Designing a minibinder for a Streptomyces tetratricopeptide repeat protein

The target is a tetratricopeptide repeat protein from Streptomyces, or possibly one domain of it.

Target sequence: MELQGLLNLNRWLYEAAHERFVAADAIYGAIGPDQEGAHDLPRAHALSQRHQGRALRGMGRLEESRGLLEAAVDFFAEQGEPYNQARALTDLAETLHDAGDNAEALTRIAAAERLLTPTAIPHLGYLAALRLRCEVAR

The binder is a helical miniprotein of 79 residues.

Starting design: SKKERLESALERLGEAIDIFVDSDYDDDDLDFILEEILKSLDSVAEKFPDEKLSKIVKKLKKKVEKELAKNDDDDDDDD

In silico complex, binder last:
Amino acid sequence: MELQGLLNLNRWLYEAAHERFVAADAIYGAIGPDQEGAHDLPRAHALSQRHQGRALRGMGRLEESRGLLEAAVDFFAEQGEPYNQARALTDLAETLHDAGDNAEALTRIAAAERLLTPTAIPHLGYLAALRLRCEVAR
Amino acid sequence: SKKERLESALERLGEAIDIFVDSDYDDDDLDFILEEILKSLDSVAEKFPDEKLSKIVKKLKKKVEKELAKNDDDDDDDD
């Protein structure tokens, strides 16, 4: 496999991951309201949006990533799911940082930190590292 | 100032590192987080060569590298 082929394989993995989550979303939308588990579909959709957002960031499609991640943040905020909201905010901050919007990323990091103290210590460490990256870059 | 923000961010990171060391997590996610911390610390040293910041970075890197060595099966030390 040529060097160019290795670079294409990495992009292919992100594209395949994105397509897989889009397909899962379509299946969730086809499930009827009277089927078992249908009440969990909006949450499953929001989790899929998080993963799609991460894949889109890996592909450099930063504006699309941001849109999906903002929707996931709003969903988990509305549901009162602070851990999932903080994870979505973290993913959003990563996308904002990659886009060069480091002040905006720091806002989301602060919001995620507020949601997680003191219950999610490994993730707080990740946010501290991301905060440092954003402060260096801005 | 930017130096003060970097110092504050480094202090917050140091608190998190100390918790990881004390908590003795055996988790693949922890190794990933520790490696991301190292990348962030290196970025500070490269872009802001300040004596105080460099001392803080060196201290924190030593802690993280020691914790990563515990989690790796890489024992390069002679018996």

The site is a mostly helical stretch near the target's C-terminus. It runs from I121, P122, G125 and Y126 through A128, A129 and L132 to V136, bordered by the charged E113, R131, R133, E135 and R138. The binder's first two helices lie against it.

All structures and binding outcomes here are computer predictions, not measurements. Each mutant is compared with the working design, the best one so far, and every swap is in the binder.

What happens with K2V and L10Y together?

Result: Predicted binding is weaker, and neither swap is kept. In the binder's first helix, K2 hydrogen-bonds to the backbone of target V136 and R138, while L10 rests on target L132. Neither replacement makes a steady contact, and the binder shifts, with its L6 and L13 also losing contacts. Either swap could be responsible.

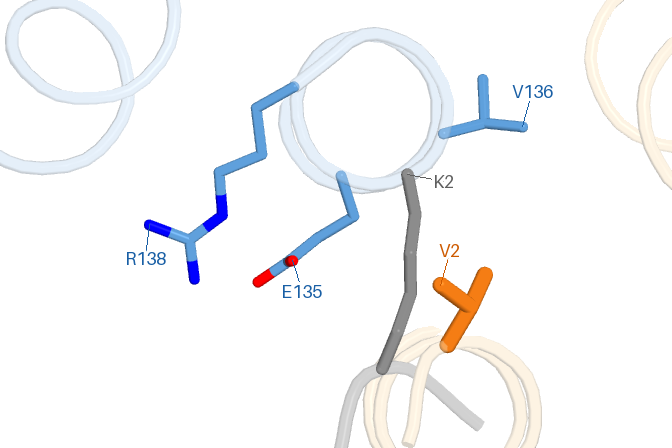
K2V near target E135, V136 and R138, with the old side chain gray, the new one orange and target residues blue. In every panel, a dashed line is a polar contact in that particular model; the text goes by what most predictions agree on, which may be fewer bonds.

How does F20L fare?

Result: Predicted binding is stronger, and this mutant becomes the working design. In the first helix, phenylalanine touches target I121, P122 and G125, whereas leucine reaches only the first two. A smaller, more flexible hydrophobic group may fit more comfortably, though the contacts alone do not explain the gain.

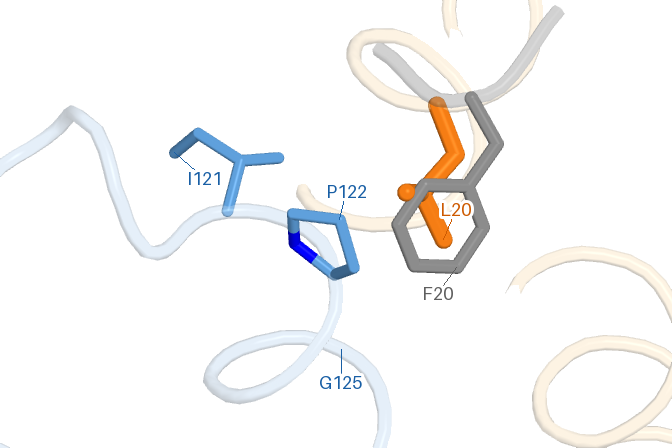
F20L beside target I121, P122 and G125.

What does K2F do?

Result: Predicted binding is much weaker, so K2 stays. The ring only grazes target E135, V136 and R138 and cannot make lysine's side-chain hydrogen bonds. Binder R5 and L6 lose packing too, suggesting that lysine helps seat this end of the helix.

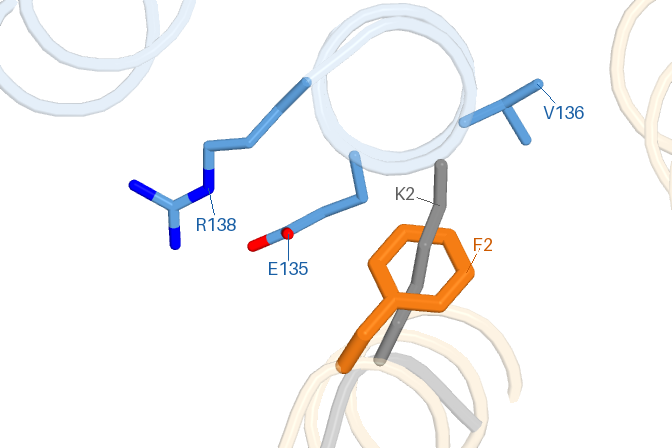
K2F near target E135, V136 and R138.

What about R5K with I37E?

Result: The pair makes predicted binding far weaker and is dropped. Binder R5 lies against target E135 and R138 and forms a salt bridge with E135. Lysine keeps only the like-charge proximity to R138. In the second helix, position 37 skims target G125 and A129 with either residue, but glutamate brings a charge to a nonpolar patch. The binder shifts and its K2 lets go of V136. Both swaps may contribute.

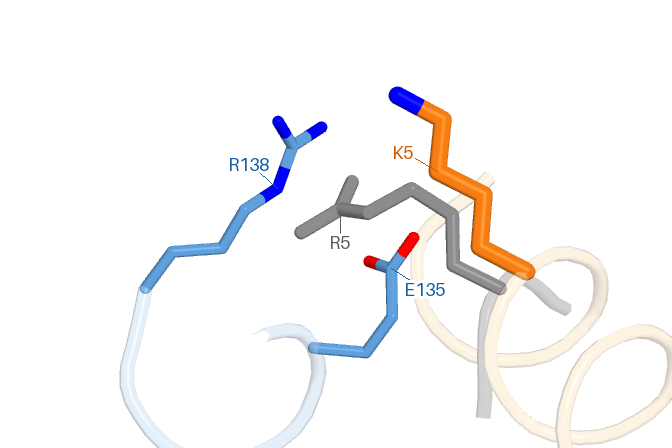
R5K near target E135 and R138.

How does R12M compare?

Result: Predicted binding is about the same, and R12 stays. This first-helix arginine forms a salt bridge with target E113 but also lies against the positive R131. Methionine keeps the packing on R131 while removing both attraction and repulsion, which might offset each other.

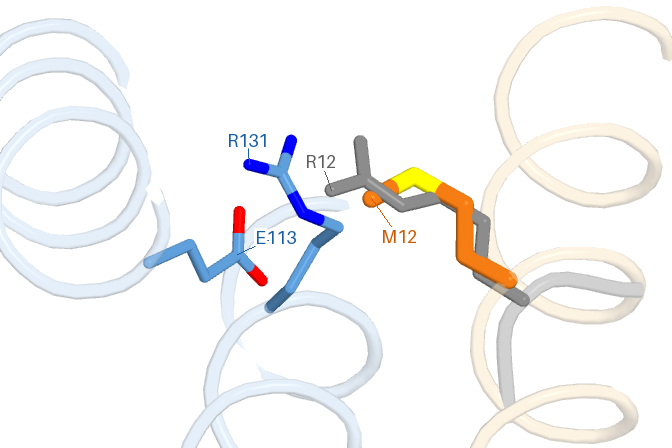
R12M near target E113 and R131.

What comes of L6N plus S40W?

Result: Predicted binding is far weaker, and both swaps are discarded. Binder L6 normally rests on target E135 and V136, and S40, in the second helix, on A129, L132 and R133. The mutant cannot be placed with confidence, so its contacts are unknown. Asparagine may be too polar, tryptophan too bulky, or both.

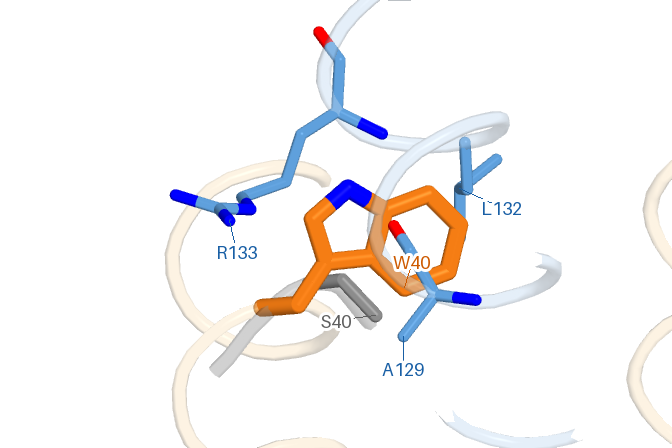
S40W near target A129, L132 and R133, with the mutant overlaid on the earlier pose.

What do I33V and I37M bring?

Result: Stronger predicted binding makes this the working design. Binder V33 keeps isoleucine's contacts with target P122 and Y126 and adds G125. M37 also settles against G125, which I37 only skims, while binder L20 loses touch with P122. Glycine leaves room for a partner's side chains, and the pair may fill it better, though neither swap is tested alone.

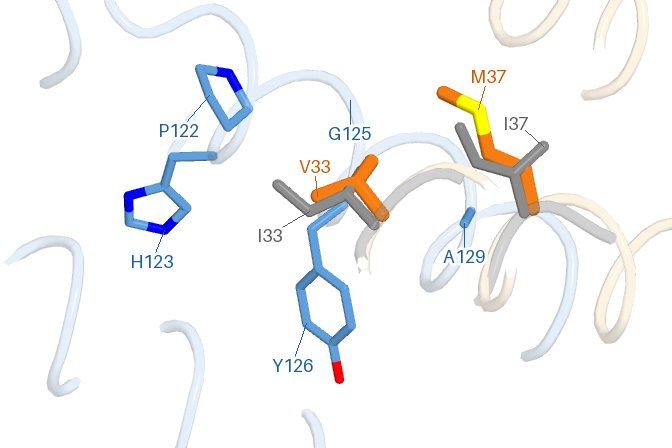
I33V and I37M around target P122, G125, Y126 and A129.

How does R12K turn out?

Result: There is little change in predicted binding, and the swap is not adopted. Lysine loses the salt bridge to target E113 yet still lies against the positive R131. Since the repulsion remains at no clear cost, the bridge probably contributes little.

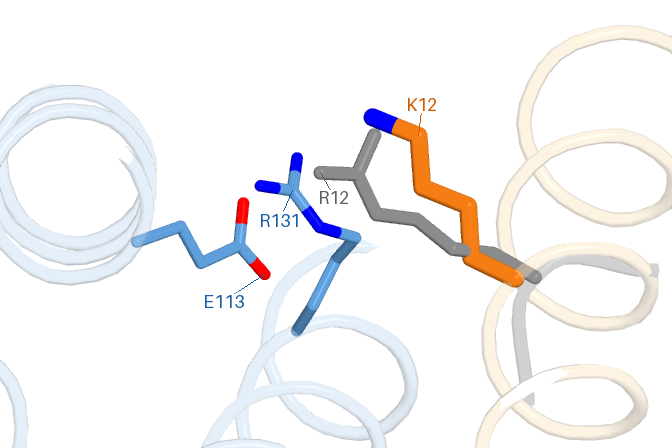
R12K near target E113 and R131.

What happens when L6V joins A9K?

Result: Predicted binding holds about level, and neither is kept. Binder V6 retains leucine's contacts with target E135 and V136. K9 extends alanine's contact with target L132 to R131 and E135, forming a salt bridge with the latter. Binder K2 and R5 each lose a contact, perhaps cancelling any benefit.

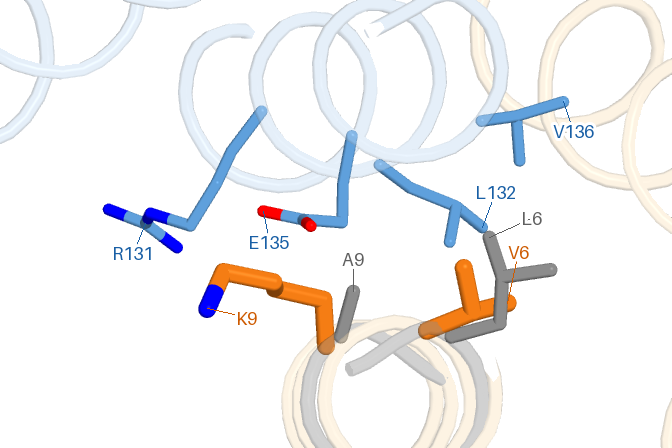
A9K and L6V beside target R131, L132, E135 and V136.

How do A9V and S40P fare?

Result: Predicted binding is essentially unchanged, so the working design stands. Binder V9 adds contacts with target R131 and E135. P40 touches target L132 and R133 but loses serine's packing and backbone hydrogen bond at A129. Elsewhere, binder S23 and L41 gain contacts, while K2 releases target V136 and E36 loses a salt bridge to target R133. Proline often strains a helix, but no net cost shows here.

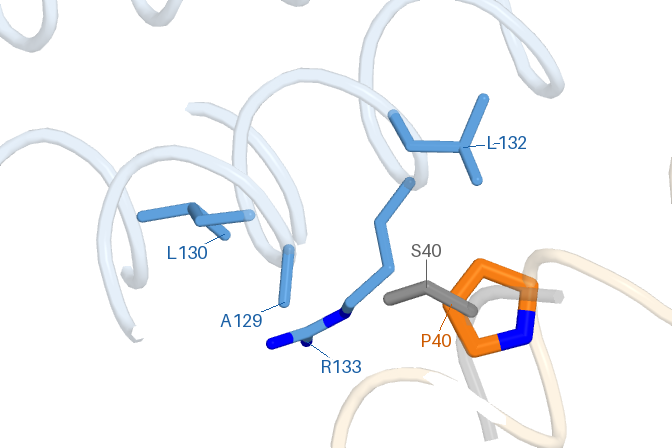
S40P near target A129, L132 and R133.

What about L20N with V33F?

Result: Predicted binding becomes much weaker, and the pair is dropped. Polar N20 loses leucine's hold on target I121. The larger F33 keeps target Y126 and reaches A129 but leaves P122 and G125. Both swaps withdraw hydrophobic cover from the same end of the site, a plausible cause of the decline.

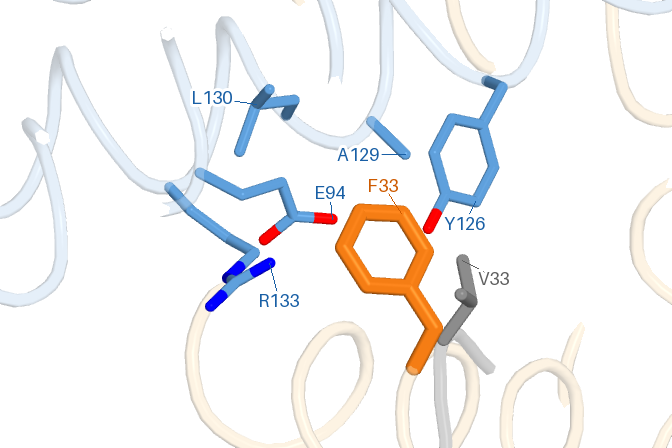
V33F near target Y126 and A129, with the old binder overlaid on the new pose.

What does R12I do?

Result: Again predicted binding is about the same, and R12 remains. Isoleucine rests against target R131 without bridging to E113. Every residue tried here keeps that packing, and charge appears to matter little.

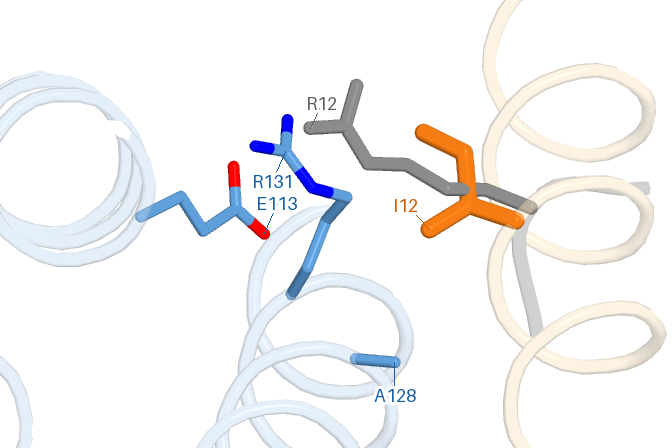
R12I near target E113, A128 and R131.

What follows from D29I and S43E?

Result: Predicted binding is stronger, and both second-helix swaps enter the working design. Binder D29 has no steady contact, whereas I29 meets the nonpolar ring of target P122. Binder S43 only brushes target V136, whereas E43 forms a salt bridge with R133. Binder S23 gains contact with target I121, and Y25 hydrogen-bonds to the backbone of target T119, although binder V33 leaves Y126 and S40 loses its hydrogen bond. Both swaps suit their surroundings, and the credit cannot be divided.

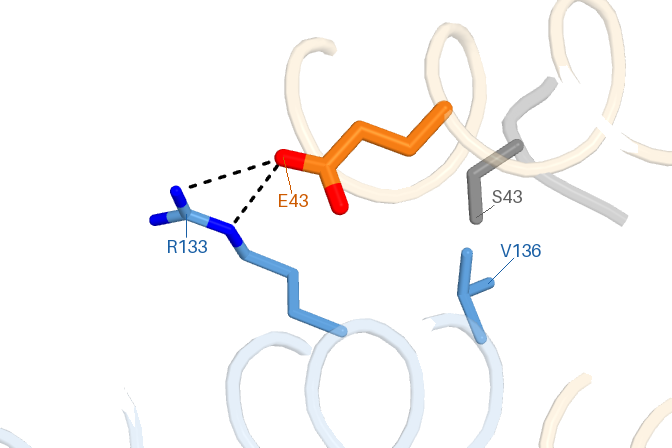
S43E near target R133 and V136.

How does S40A with A45T compare?

Result: The mutant matches the working design in predicted binding, more or less, and is not kept. Binder A40 touches target A129, L132 and R133 just as serine does, suggesting that the hydroxyl is dispensable. Position 45 has no steady target contact either way, and binder F48 slips off target V136.

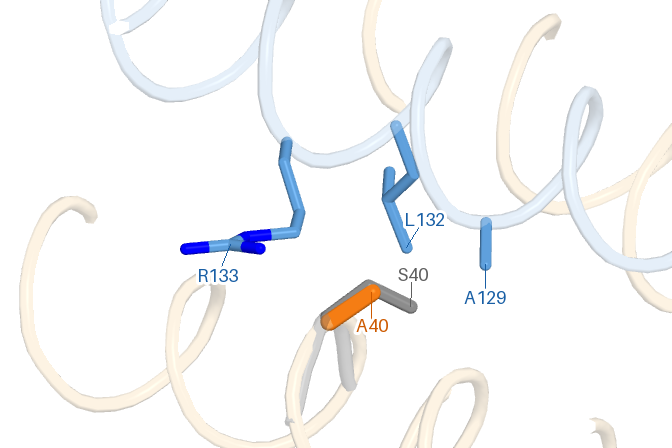
S40A beside target A129, L132 and R133.

What happens with A16E and E51K?

Result: Predicted binding hardly moves, and neither swap is retained. In the first helix, A16 only grazes target G125 and A128, while E16 lies against both and L124. Placing a charge on this nonpolar surface may offset the added packing. Position 51, in the third helix, makes no steady target contact before or after.

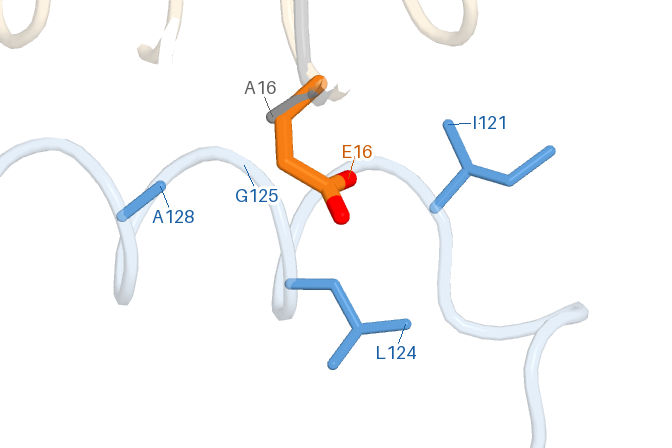
A16E near target L124, G125 and A128.

How does V33W turn out?

Result: Predicted binding is far weaker, so V33 stays. Valine nestles against target P122 and G125, but with tryptophan no reliable binding arrangement emerges. The large ring probably does not fit, in keeping with the earlier mutant containing F33.

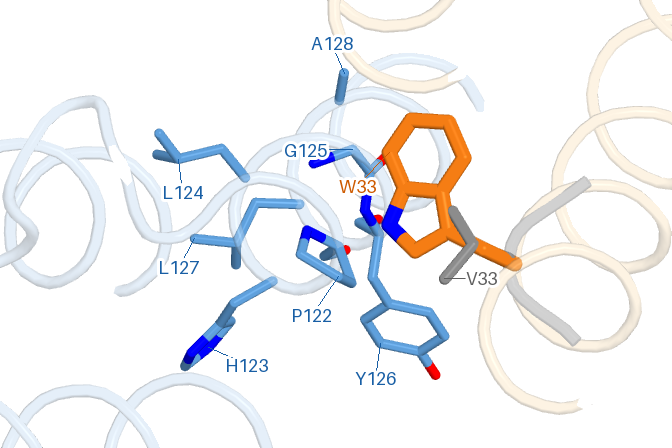
V33W near target P122, G125 and Y126, with the mutant overlaid on the earlier pose.

What do S40Q and E43P do together?

Result: Predicted binding stays similar, and the working design is unchanged. Binder Q40 keeps serine's contacts with target A129, L132 and R133. P43 gives up the salt bridge to R133, and binder K2, V44 and K47 lose packing on target V136. The contacts do not explain why this costs so little, but the bridge seems not to be essential.

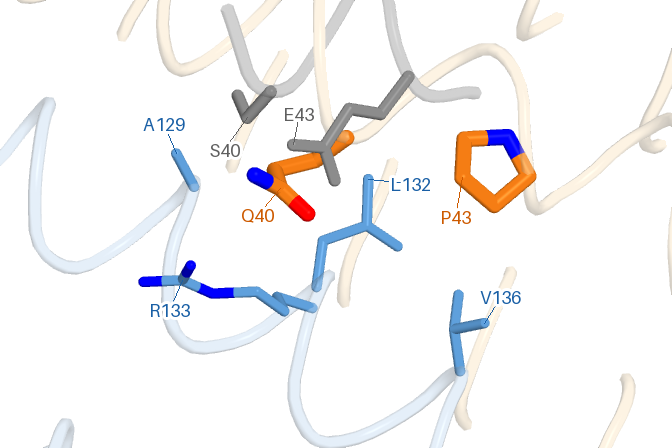
S40Q and E43P near target A129, L132, R133 and V136.

The best design carries F20L, D29I, I33V, I37M and S43E. Its modelled interface is confident, and its predicted binding is far stronger than the starting design's.

Final design: SKKERLESALERLGEAIDILVDSDYDDDILDFVLEEMLKSLDEVAEKFPDEKLSKIVKKLKKKVEKELAKNDDDDDDDD

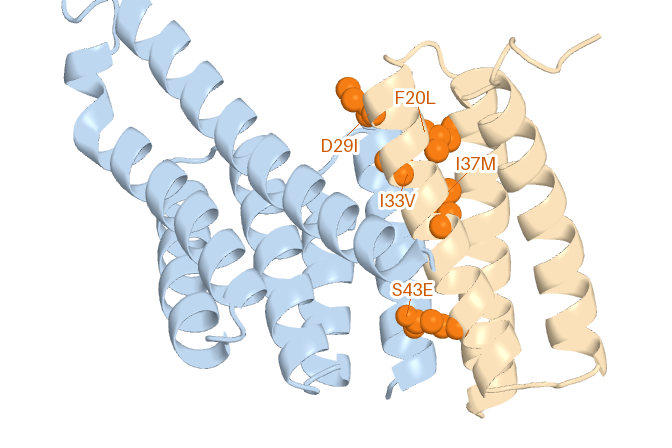
The final complex, with the target pale blue, the binder pale orange and the changed side chains as orange spheres.

The predictions favor moderately sized hydrophobic side chains over target I121, P122 and G125: leucine at binder position 20, isoleucine at 29, valine at 33 and methionine at 37, the last three supported as parts of paired swaps. Binder L6, L10 and L13 cover the stretch from target A128 to V136, and F32 meets target Y126. At the C-terminal edge, the predictions favor keeping binder K2 for backbone hydrogen bonds and probably R5 for target E135. Binder E43 complements target R133 but appears optional, and positions 9, 12 and 40 accept several residues.

The clearest things to avoid are phenylalanine at binder position 2 and tryptophan at 33. Paired swaps also caution against asparagine at 6 or 20, tyrosine at 10, phenylalanine at 33, glutamate at 37 and tryptophan at 40. Added contacts alone do not ensure stronger predicted binding.